Biochemist: The target is a PepSY domain-containing protein from Alicyclobacillus: MNSSVQVSREALRAAFLASREAYTKKLQKYAKCSPSEAKKVIESAHPNMKIDNLELRNIRTNLVYMATAENDDNRFLVVIDAGNAKVLLDRPLPTHHERVFAGG

The starting binder is a nanobody: QVQLQESGGGLVQAGGSLRLSCAVSGIDVSDADAYWYRQAPGKQRELVAIIPDYGGTFYADSAKGRFTISRDNTKNTVYLQMDNLKPEDTAVYYCNADLYFLHYWGQGTQVTVSS

A model of the two together, with the target as the first chain:
Amino acid sequence: MNSSVQVSREALRAAFLASREAYTKKLQKYAKCSPSEAKKVIESAHPNMKIDNLELRNIRTNLVYMATAENDDNRFLVVIDAGNAKVLLDRPLPTHHERVFAGG
Amino acid sequence: QVQLQESGGGLVQAGGSLRLSCAVSGIDVSDADAYWYRQAPGKQRELVAIIPDYGGTFYADSAKGRFTISRDNTKNTVYLQMDNLKPEDTAVYYCNADLYFLHYWGQGTQVTVSS
Repeated sequence: MNSSVQVSREALRAAFLASREAYTKKLQKYAKCSPSEAKKVIESAHPNMKIDNLELRNIRTNLVYMATAENDDNRFLVVIDAGNAKVLLDRPLPTHHERVFAGG
Repeated sequence: QVQLQESGGGLVQAGGSLRLSCAVSGIDVSDADAYWYRQAPGKQRELVAIIPDYGGTFYADSAKGRFTISRDNTKNTVYLQMDNLKPEDTAVYYCNADLYFLHYWGQGTQVTVSS
């Protein structure tokens, strides 16, 4: 017997994620720098860290790449201007082991 | 400091309506994905509705056609309009905002639907 709560949550979340992916693809044509260029900027700012969750977003009418850079001890939010590849924000985040609300 | 404050809950008869509000401070709600969850006693918390930063809306099957999530960016507030309420909608309702890979939660507001 499948839990109706689990199935409903998965379907709702899947629909949302698919919608975000489609929206992000439409945004890509307005970015003047590529995801690869954004990744290289983050790698320069945070050498020897893994870059995760690179996403193109439109925040307050600014087209940006958002990503995390992390290693075992540190995690950073990095925001890159999609027009000129400059770092707009670089701040520490709680690590994955420190999250209070895992998965909601 | 980011804070989310729910209000608008209460006791309502079946078939009635309530509008929940989630007042947000410390971030612009227009930049965030916003969510409503609910948790009935003894049950797991369930996702009810989503309004992403780019627009659009998504609903759990239990809410479709009856609930409407919305956002007023000038008041920095997220709403859940609940119509045709049923006793099974009785729960604590929580808003949640996701900005910059961080989730912020309110304290919850009680909704009780009597038959």

Where do they meet?

Structural biologist: These structures and effects all come from computation, with nothing measured experimentally. Numbering is sequential along each chain, without an antibody scheme. The binder's CDR2 lies against a target helix bearing F16, S19, R20 and Y23. Its CDR3 covers target strands, including E55, M66 and L77. Aspartates in CDR1 and CDR2 pair with target R20, R57 and R60.

Biochemist: Is the Y35R, P52L variant predicted to bind better, worse or the same as the starting sequence?

Structural biologist: Far worse. In the parent sequence, binder Y35 in CDR1 grazes target F16, and P52 in CDR2 rests on it. The variant has no reliable pose, so I can only infer that a positive charge or extra bulk suits that aromatic surface poorly.

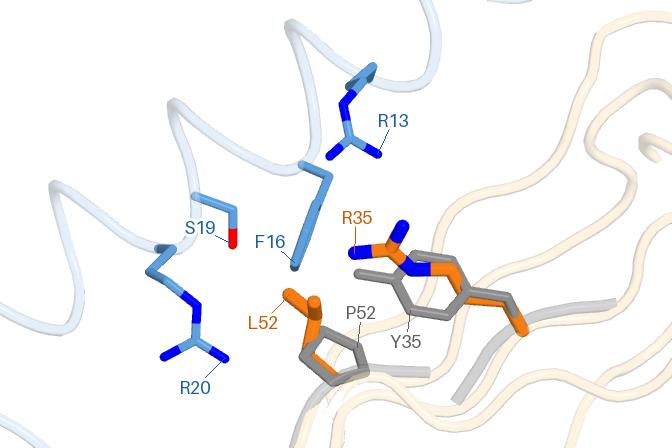
Y35R and P52L overlaid on the parent pose near target F16 and R20, with old side chains gray, new ones orange and target residues blue. In every panel, a dashed line is a polar contact in that particular model; the description keeps to bonds found in a majority of the models.

Biochemist: What consequence do Y54L and Y100F have?

Structural biologist: Predicted binding becomes much weaker, with no dependable placement. Binder Y54 in CDR2 lies against target S19, R20 and Y23, hydrogen-bonding to S19 and the R20 backbone. Binder Y100 in CDR3 covers target I59, M66 and L77. Both substitutions remove a hydroxyl, and either could be responsible.

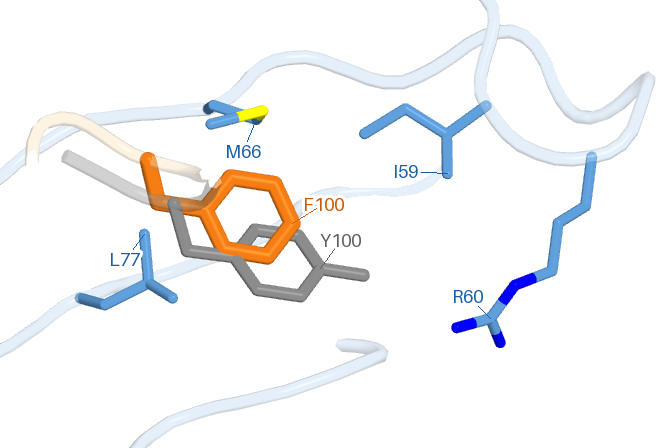
Y100F overlaid on the parent pose beside target I59, M66 and L77.

Biochemist: Will F58V with Y100F let the binder engage more strongly?

Structural biologist: No, far less strongly in the prediction, and the pose is unresolved. Binder F58 in CDR2 spans target A15, F16 and S19. Valine probably covers less of that helix, but its effect can't be separated from Y100F.

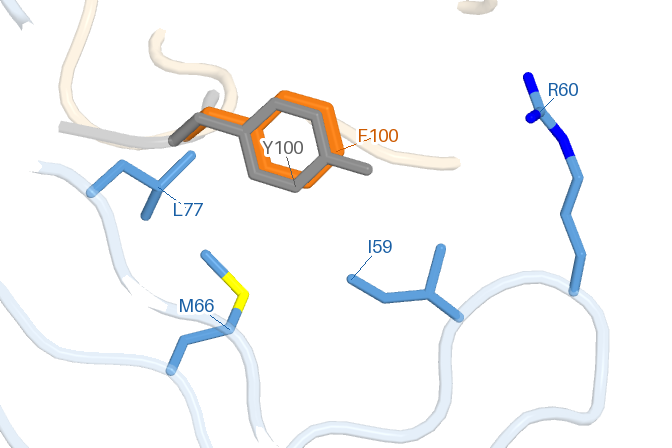
Y100F with target I59, R60, M66 and L77.

Biochemist: Any binding penalty from D53I and Y54I?

Structural biologist: Yes, a large predicted penalty, and no credible pose. Binder D53 in CDR2 forms salt bridges with target R20 and R57. Isoleucine can supply neither that charge nor the hydrogen bonds of neighbouring Y54, which plausibly leaves this polar patch without partners.

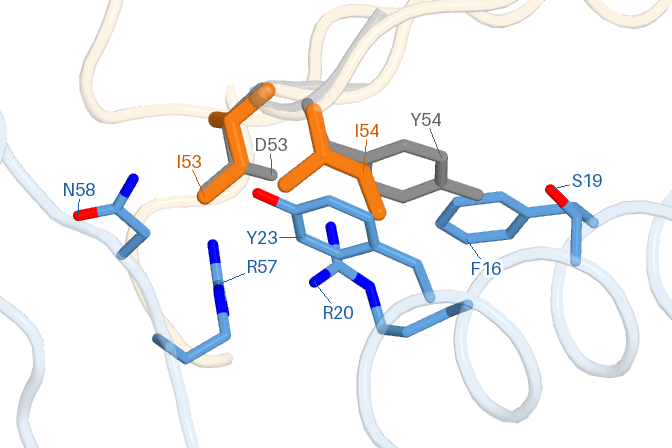
D53I and Y54I overlaid on the parent pose near target R20, Y23 and R57.

Biochemist: For D28Y with D98R, which way does binding move?

Structural biologist: Upward: predicted binding improves, and this becomes the parent sequence. In CDR1, binder Y28 trades a salt bridge with target R60 for packing against it. In CDR3, D98 had no stable contact, whereas R98 pairs with target E55, despite sitting near the like-charged R20 and R57. Binder Y35 also settles on target F16, while D53 loses its bridge to R20. The new charge pair may help, but neither substitution is isolated.

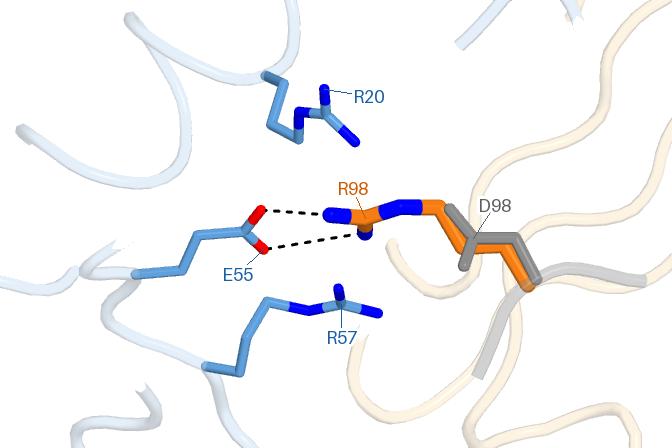
D98R among target R20, E55 and R57.

Biochemist: Is the Y28I, Y35L variant better, worse or the same?

Structural biologist: Far worse by prediction, with no trustworthy pose. These CDR1 tyrosines lie against target R60 and F16, respectively. Flat rings suit arginine and phenylalanine partners, and smaller branched chains may not replace them.

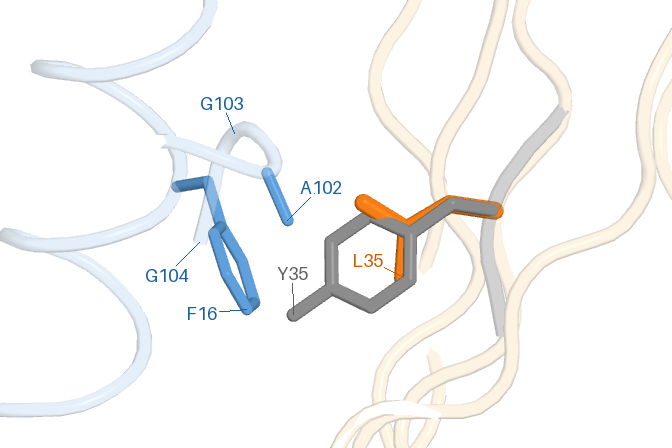
Y35L overlaid on the parent pose beside target F16.

Biochemist: What do Y100F and H103Q do to binding?

Structural biologist: It is predicted to weaken. Binder position 103 in CDR3 has no lasting contact either way. F100 leaves target I59 and V79 for N53, E55 and A67, and binder F101 loses E55, M66 and A67, although D53 regains target R20. Without its hydroxyl, the ring seems to stray into its neighbour's place.

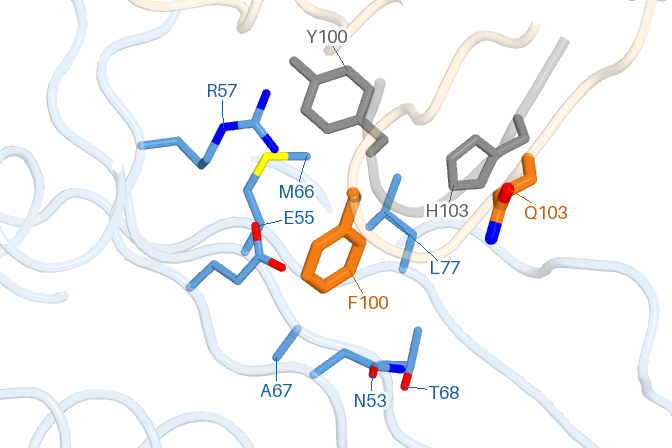
Y100F and H103Q with target N53, E55, M66 and A67.

Biochemist: Will P52E with F101L give stronger engagement?

Structural biologist: No, the predicted engagement is much weaker. Binder E52 swaps packing on target F16 for a salt bridge with R20, and L101 loses the phenylalanine's contacts with target E55 and T68. The pose moves, drawing binder Y35 off target F16, and binder F58 off A15 and S19. The added bridge apparently can't offset the lost packing.

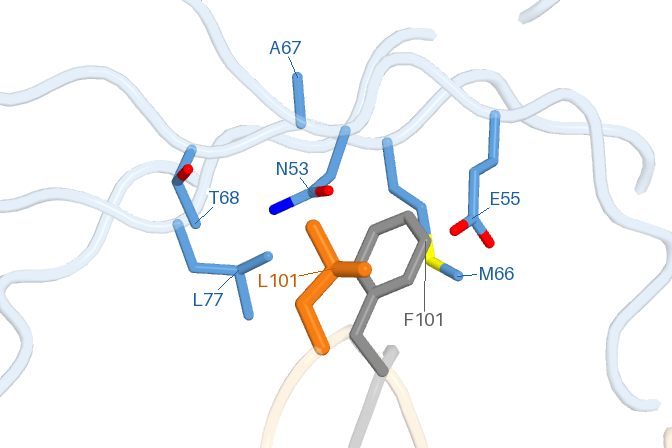
F101L against target N53, E55, M66, T68 and L77.

Biochemist: Any penalty from Y54F with Y100F?

Structural biologist: Yes, the model gives a penalty. Binder F54 stays on the helix but cannot make the tyrosine's hydrogen bonds. F100 again drifts toward target N53 and A67, and binder F101 loses target E55 and M66. Binder D53 regains target R20, but D33 loses R57. The repeated drift suggests that the Y100 hydroxyl helps position CDR3.

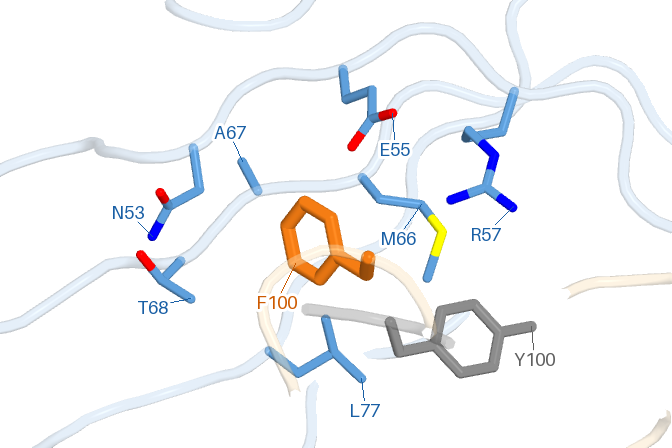
Y100F beside target N53, M66, A67 and T68.

Biochemist: In which direction do Y28D and Y54F take binding?

Structural biologist: Sharply downward in the prediction, leaving no convincing pose. The binder gives up the ring against target R60 and the hydroxyl beside target S19. Y54F did less harm in the previous variant, which hints that Y28 matters, though the accompanying substitution differs.

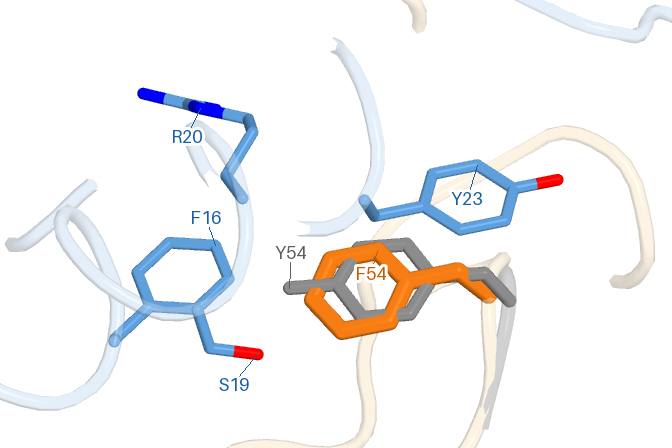
Y54F overlaid on the parent pose near target S19, R20 and Y23.

Biochemist: Is S30W with I50N better, worse or the same?

Structural biologist: Far worse, as modelled, and the binder can't be placed reliably. Its S30 in CDR1 has no regular partner, while I50 in CDR2 touches target L12 and F16. Polar asparagine probably suits that greasy patch badly, and tryptophan might also disturb CDR1.

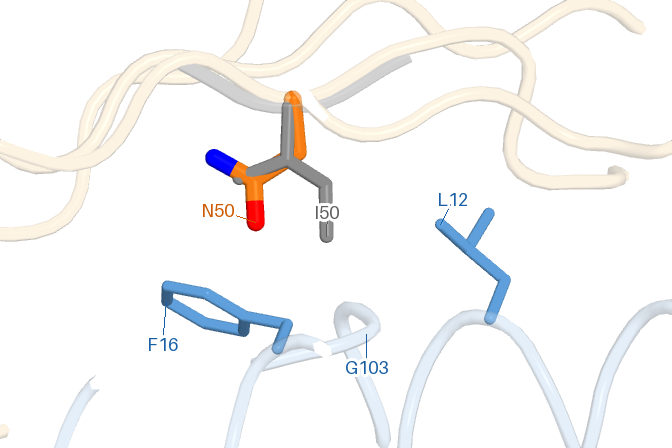
I50N overlaid on the parent pose beside target L12 and F16.

Biochemist: What follows from P52I with Y100F?

Structural biologist: Predicted binding becomes much weaker, with no clear pose. Isoleucine could crowd the space where binder P52 meets target F16, but Y100F has accompanied losses before, so the blame is uncertain.

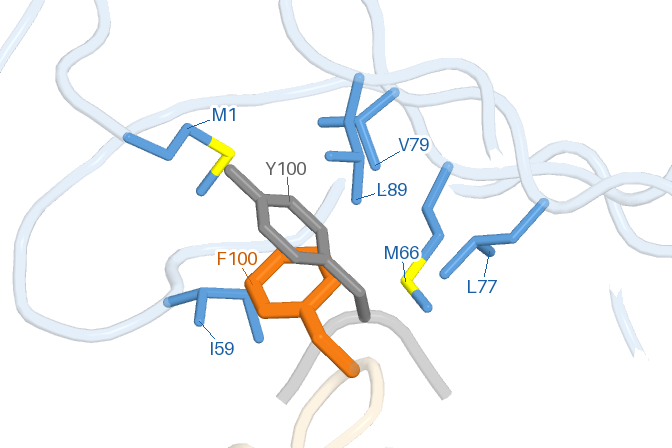
Y100F with target I59, M66, L77 and V79.

Biochemist: Will I50M and H103W make the binder hold more strongly?

Structural biologist: No, it is expected to hold far less strongly, and no pose is well supported. Methionine keeps binder position 50 hydrophobic for target L12 and F16, and H103 has no stable contact to lose. The contacts don't explain this one.

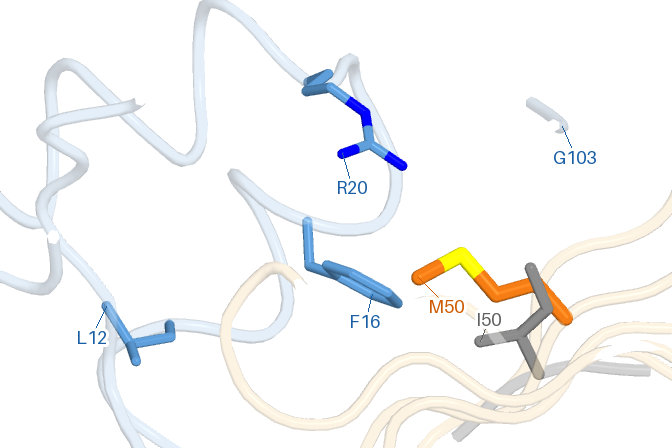
I50M near target L12, F16 and R20.

Biochemist: Do Y54I and R98K carry a penalty?

Structural biologist: Yes, a predicted one. Binder I54 still touches target R20 and Y23, but the hydrogen bonds go. K98 keeps the positive charge yet loses the bridge to target E55, perhaps because lysine lacks arginine's reach and forked tip. Binder D33, Y35 and F101 also lose contacts, although D53 recovers target R20.

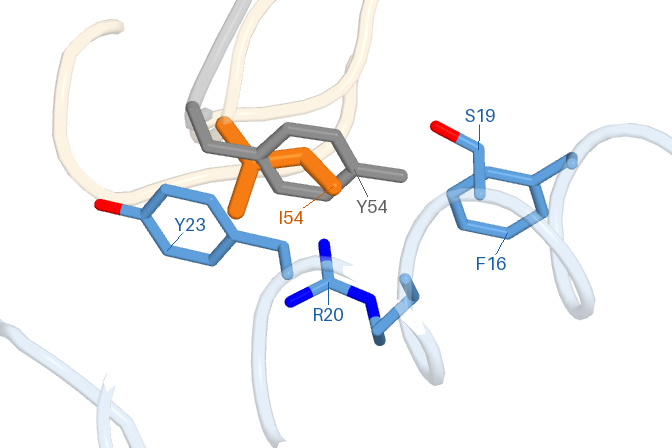
Y54I beside target S19, R20 and Y23.

Biochemist: For S30G with P52A, what is the direction of any change?

Structural biologist: Upward: binding is predicted to improve, and both substitutions enter the parent sequence. Binder position 30 still has no steady partner, and A52 leaves target F16, only brushing R20. The pose shifts so that binder D53 bridges to target R20 and packs against R57. Binder Y35 leaves target F16, and D31 and Y54 lose hydrogen bonds to the target backbone. Smaller residues may let the loops settle nearer the arginines, consistent with larger replacements at 52 faring badly, but the credit can't be divided.

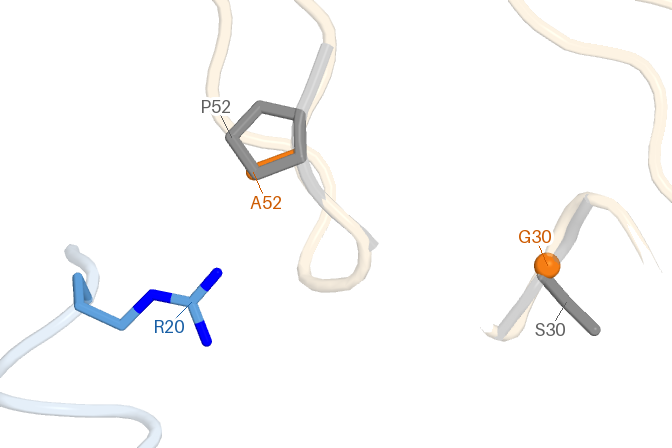
S30G and P52A near target R20, with the old binder overlaid on the new pose.

Biochemist: Is the G55S, Y100F variant better, worse or the same as that parent sequence?

Structural biologist: The prediction is far worse. Binder position 55 in CDR2 has no consistent contact as glycine or serine. F100 again moves from target V79 toward N53, E55 and A67, and binder F101 loses E55. The shifted pose restores backbone hydrogen bonds, but costs binder D33 its bridge to target R57, and D53 its packing there.

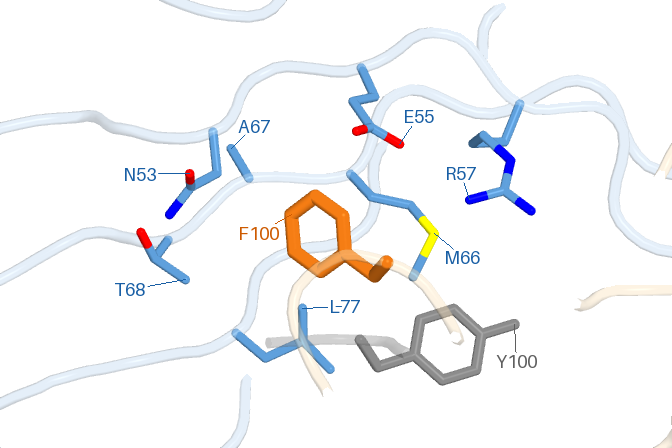
Y100F among target N53, E55, M66, A67 and L77.

Biochemist: What consequence do D33Q and G55Y have?

Structural biologist: Computed binding becomes much weaker, and the placement is unreliable. Binder D33 in CDR1 pairs with target R20 and R57, and glutamine removes that charge. Tyrosine could also strain a CDR2 turn that relies on glycine.

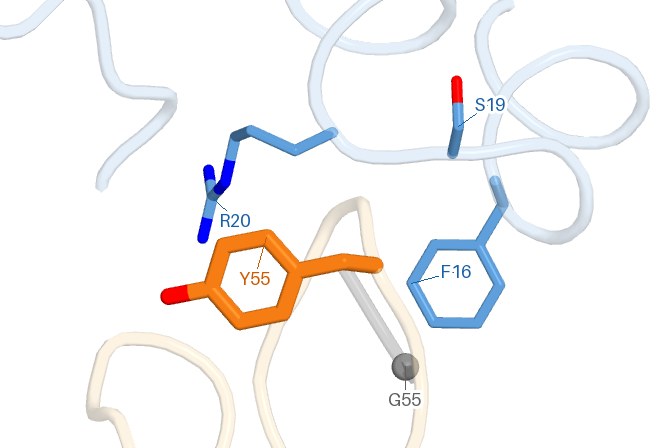
G55Y overlaid on the parent pose near target F16, S19 and R20.

Biochemist: Will Y100K with F101W engage the target more strongly?

Structural biologist: No, far less strongly by prediction, without a settled pose. Lysine would bring a charge to the binder position facing hydrophobic target M66, L77 and V79. Tryptophan may be too large for the space F101 fills beside target A67 and T68.

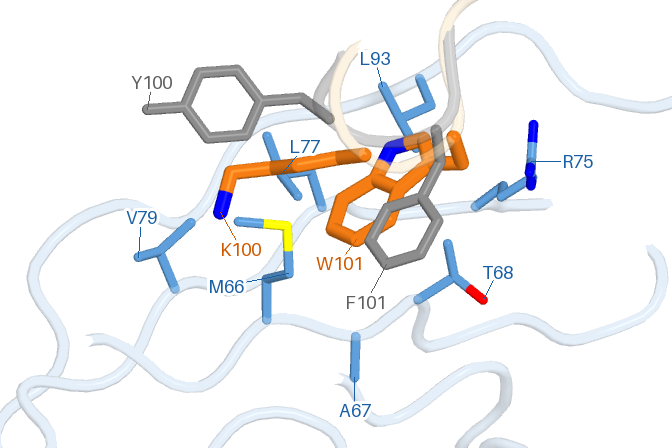
Y100K and F101W overlaid on the parent pose near target M66, T68, L77 and V79.

Biochemist: Any penalty from G55D and F101N?

Structural biologist: Yes, a heavy predicted penalty. Binder D55 finds no stable partner. N101 hydrogen-bonds to target T68 but surrenders the ring's broad packing across the strands. The pose shifts and backbone hydrogen bonds return, yet these polar gains seem poor compensation.

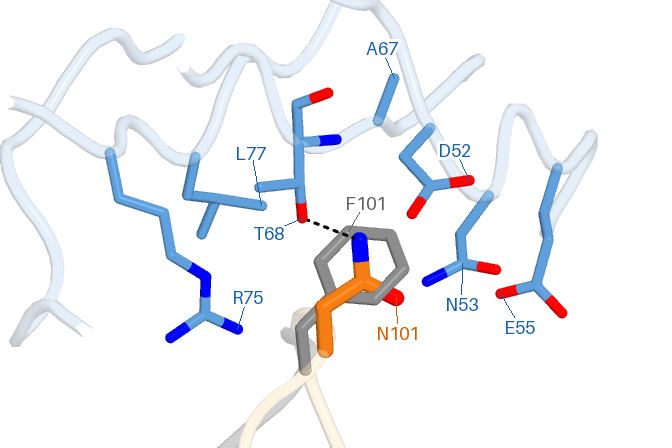
F101N beside target N53, A67, T68 and L77.

Biochemist: Which design comes out best overall?

Structural biologist: The one carrying D28Y, S30G, P52A and D98R: QVQLQESGGGLVQAGGSLRLSCAVSGIYVGDADAYWYRQAPGKQRELVAIIADYGGTFYADSAKGRFTISRDNTKNTVYLQMDNLKPEDTAVYYCNARLYFLHYWGQGTQVTVSS

It is predicted to bind far better than the start, though its modelled interface is only moderately certain.

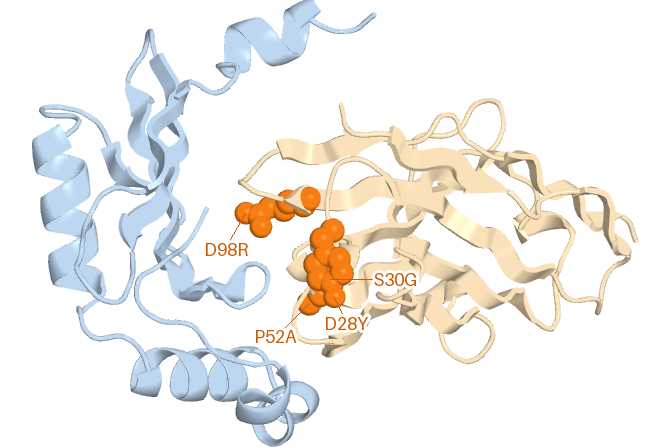
The whole final complex, with the target pale blue, the binder pale orange and side chains that differ from the start as orange spheres.

Biochemist: So what does this target want from a binder?

Structural biologist: The predictions favor aromatic packing flanked by charge pairs. On the target's strands, that means binder Y100 over M66, L77 and V79, with F101 spanning N53, E55, M66, A67, T68 and L77, and L102 reaching L93. Binder D33 and D53 meet target R20 and R57, while binder R98 meets target E55. Binder Y54 covers the target helix at S19, R20 and Y23, and binder Y28 and D31 hold the target's I59 and R60 region. Small residues are favored at binder positions 30, 52 and 55.

The predictions argue against removing those charges, enlarging position 52, or replacing Y54, Y100 or F101, even with similar residues. Because substitutions always came in pairs, each single-position preference remains an inference.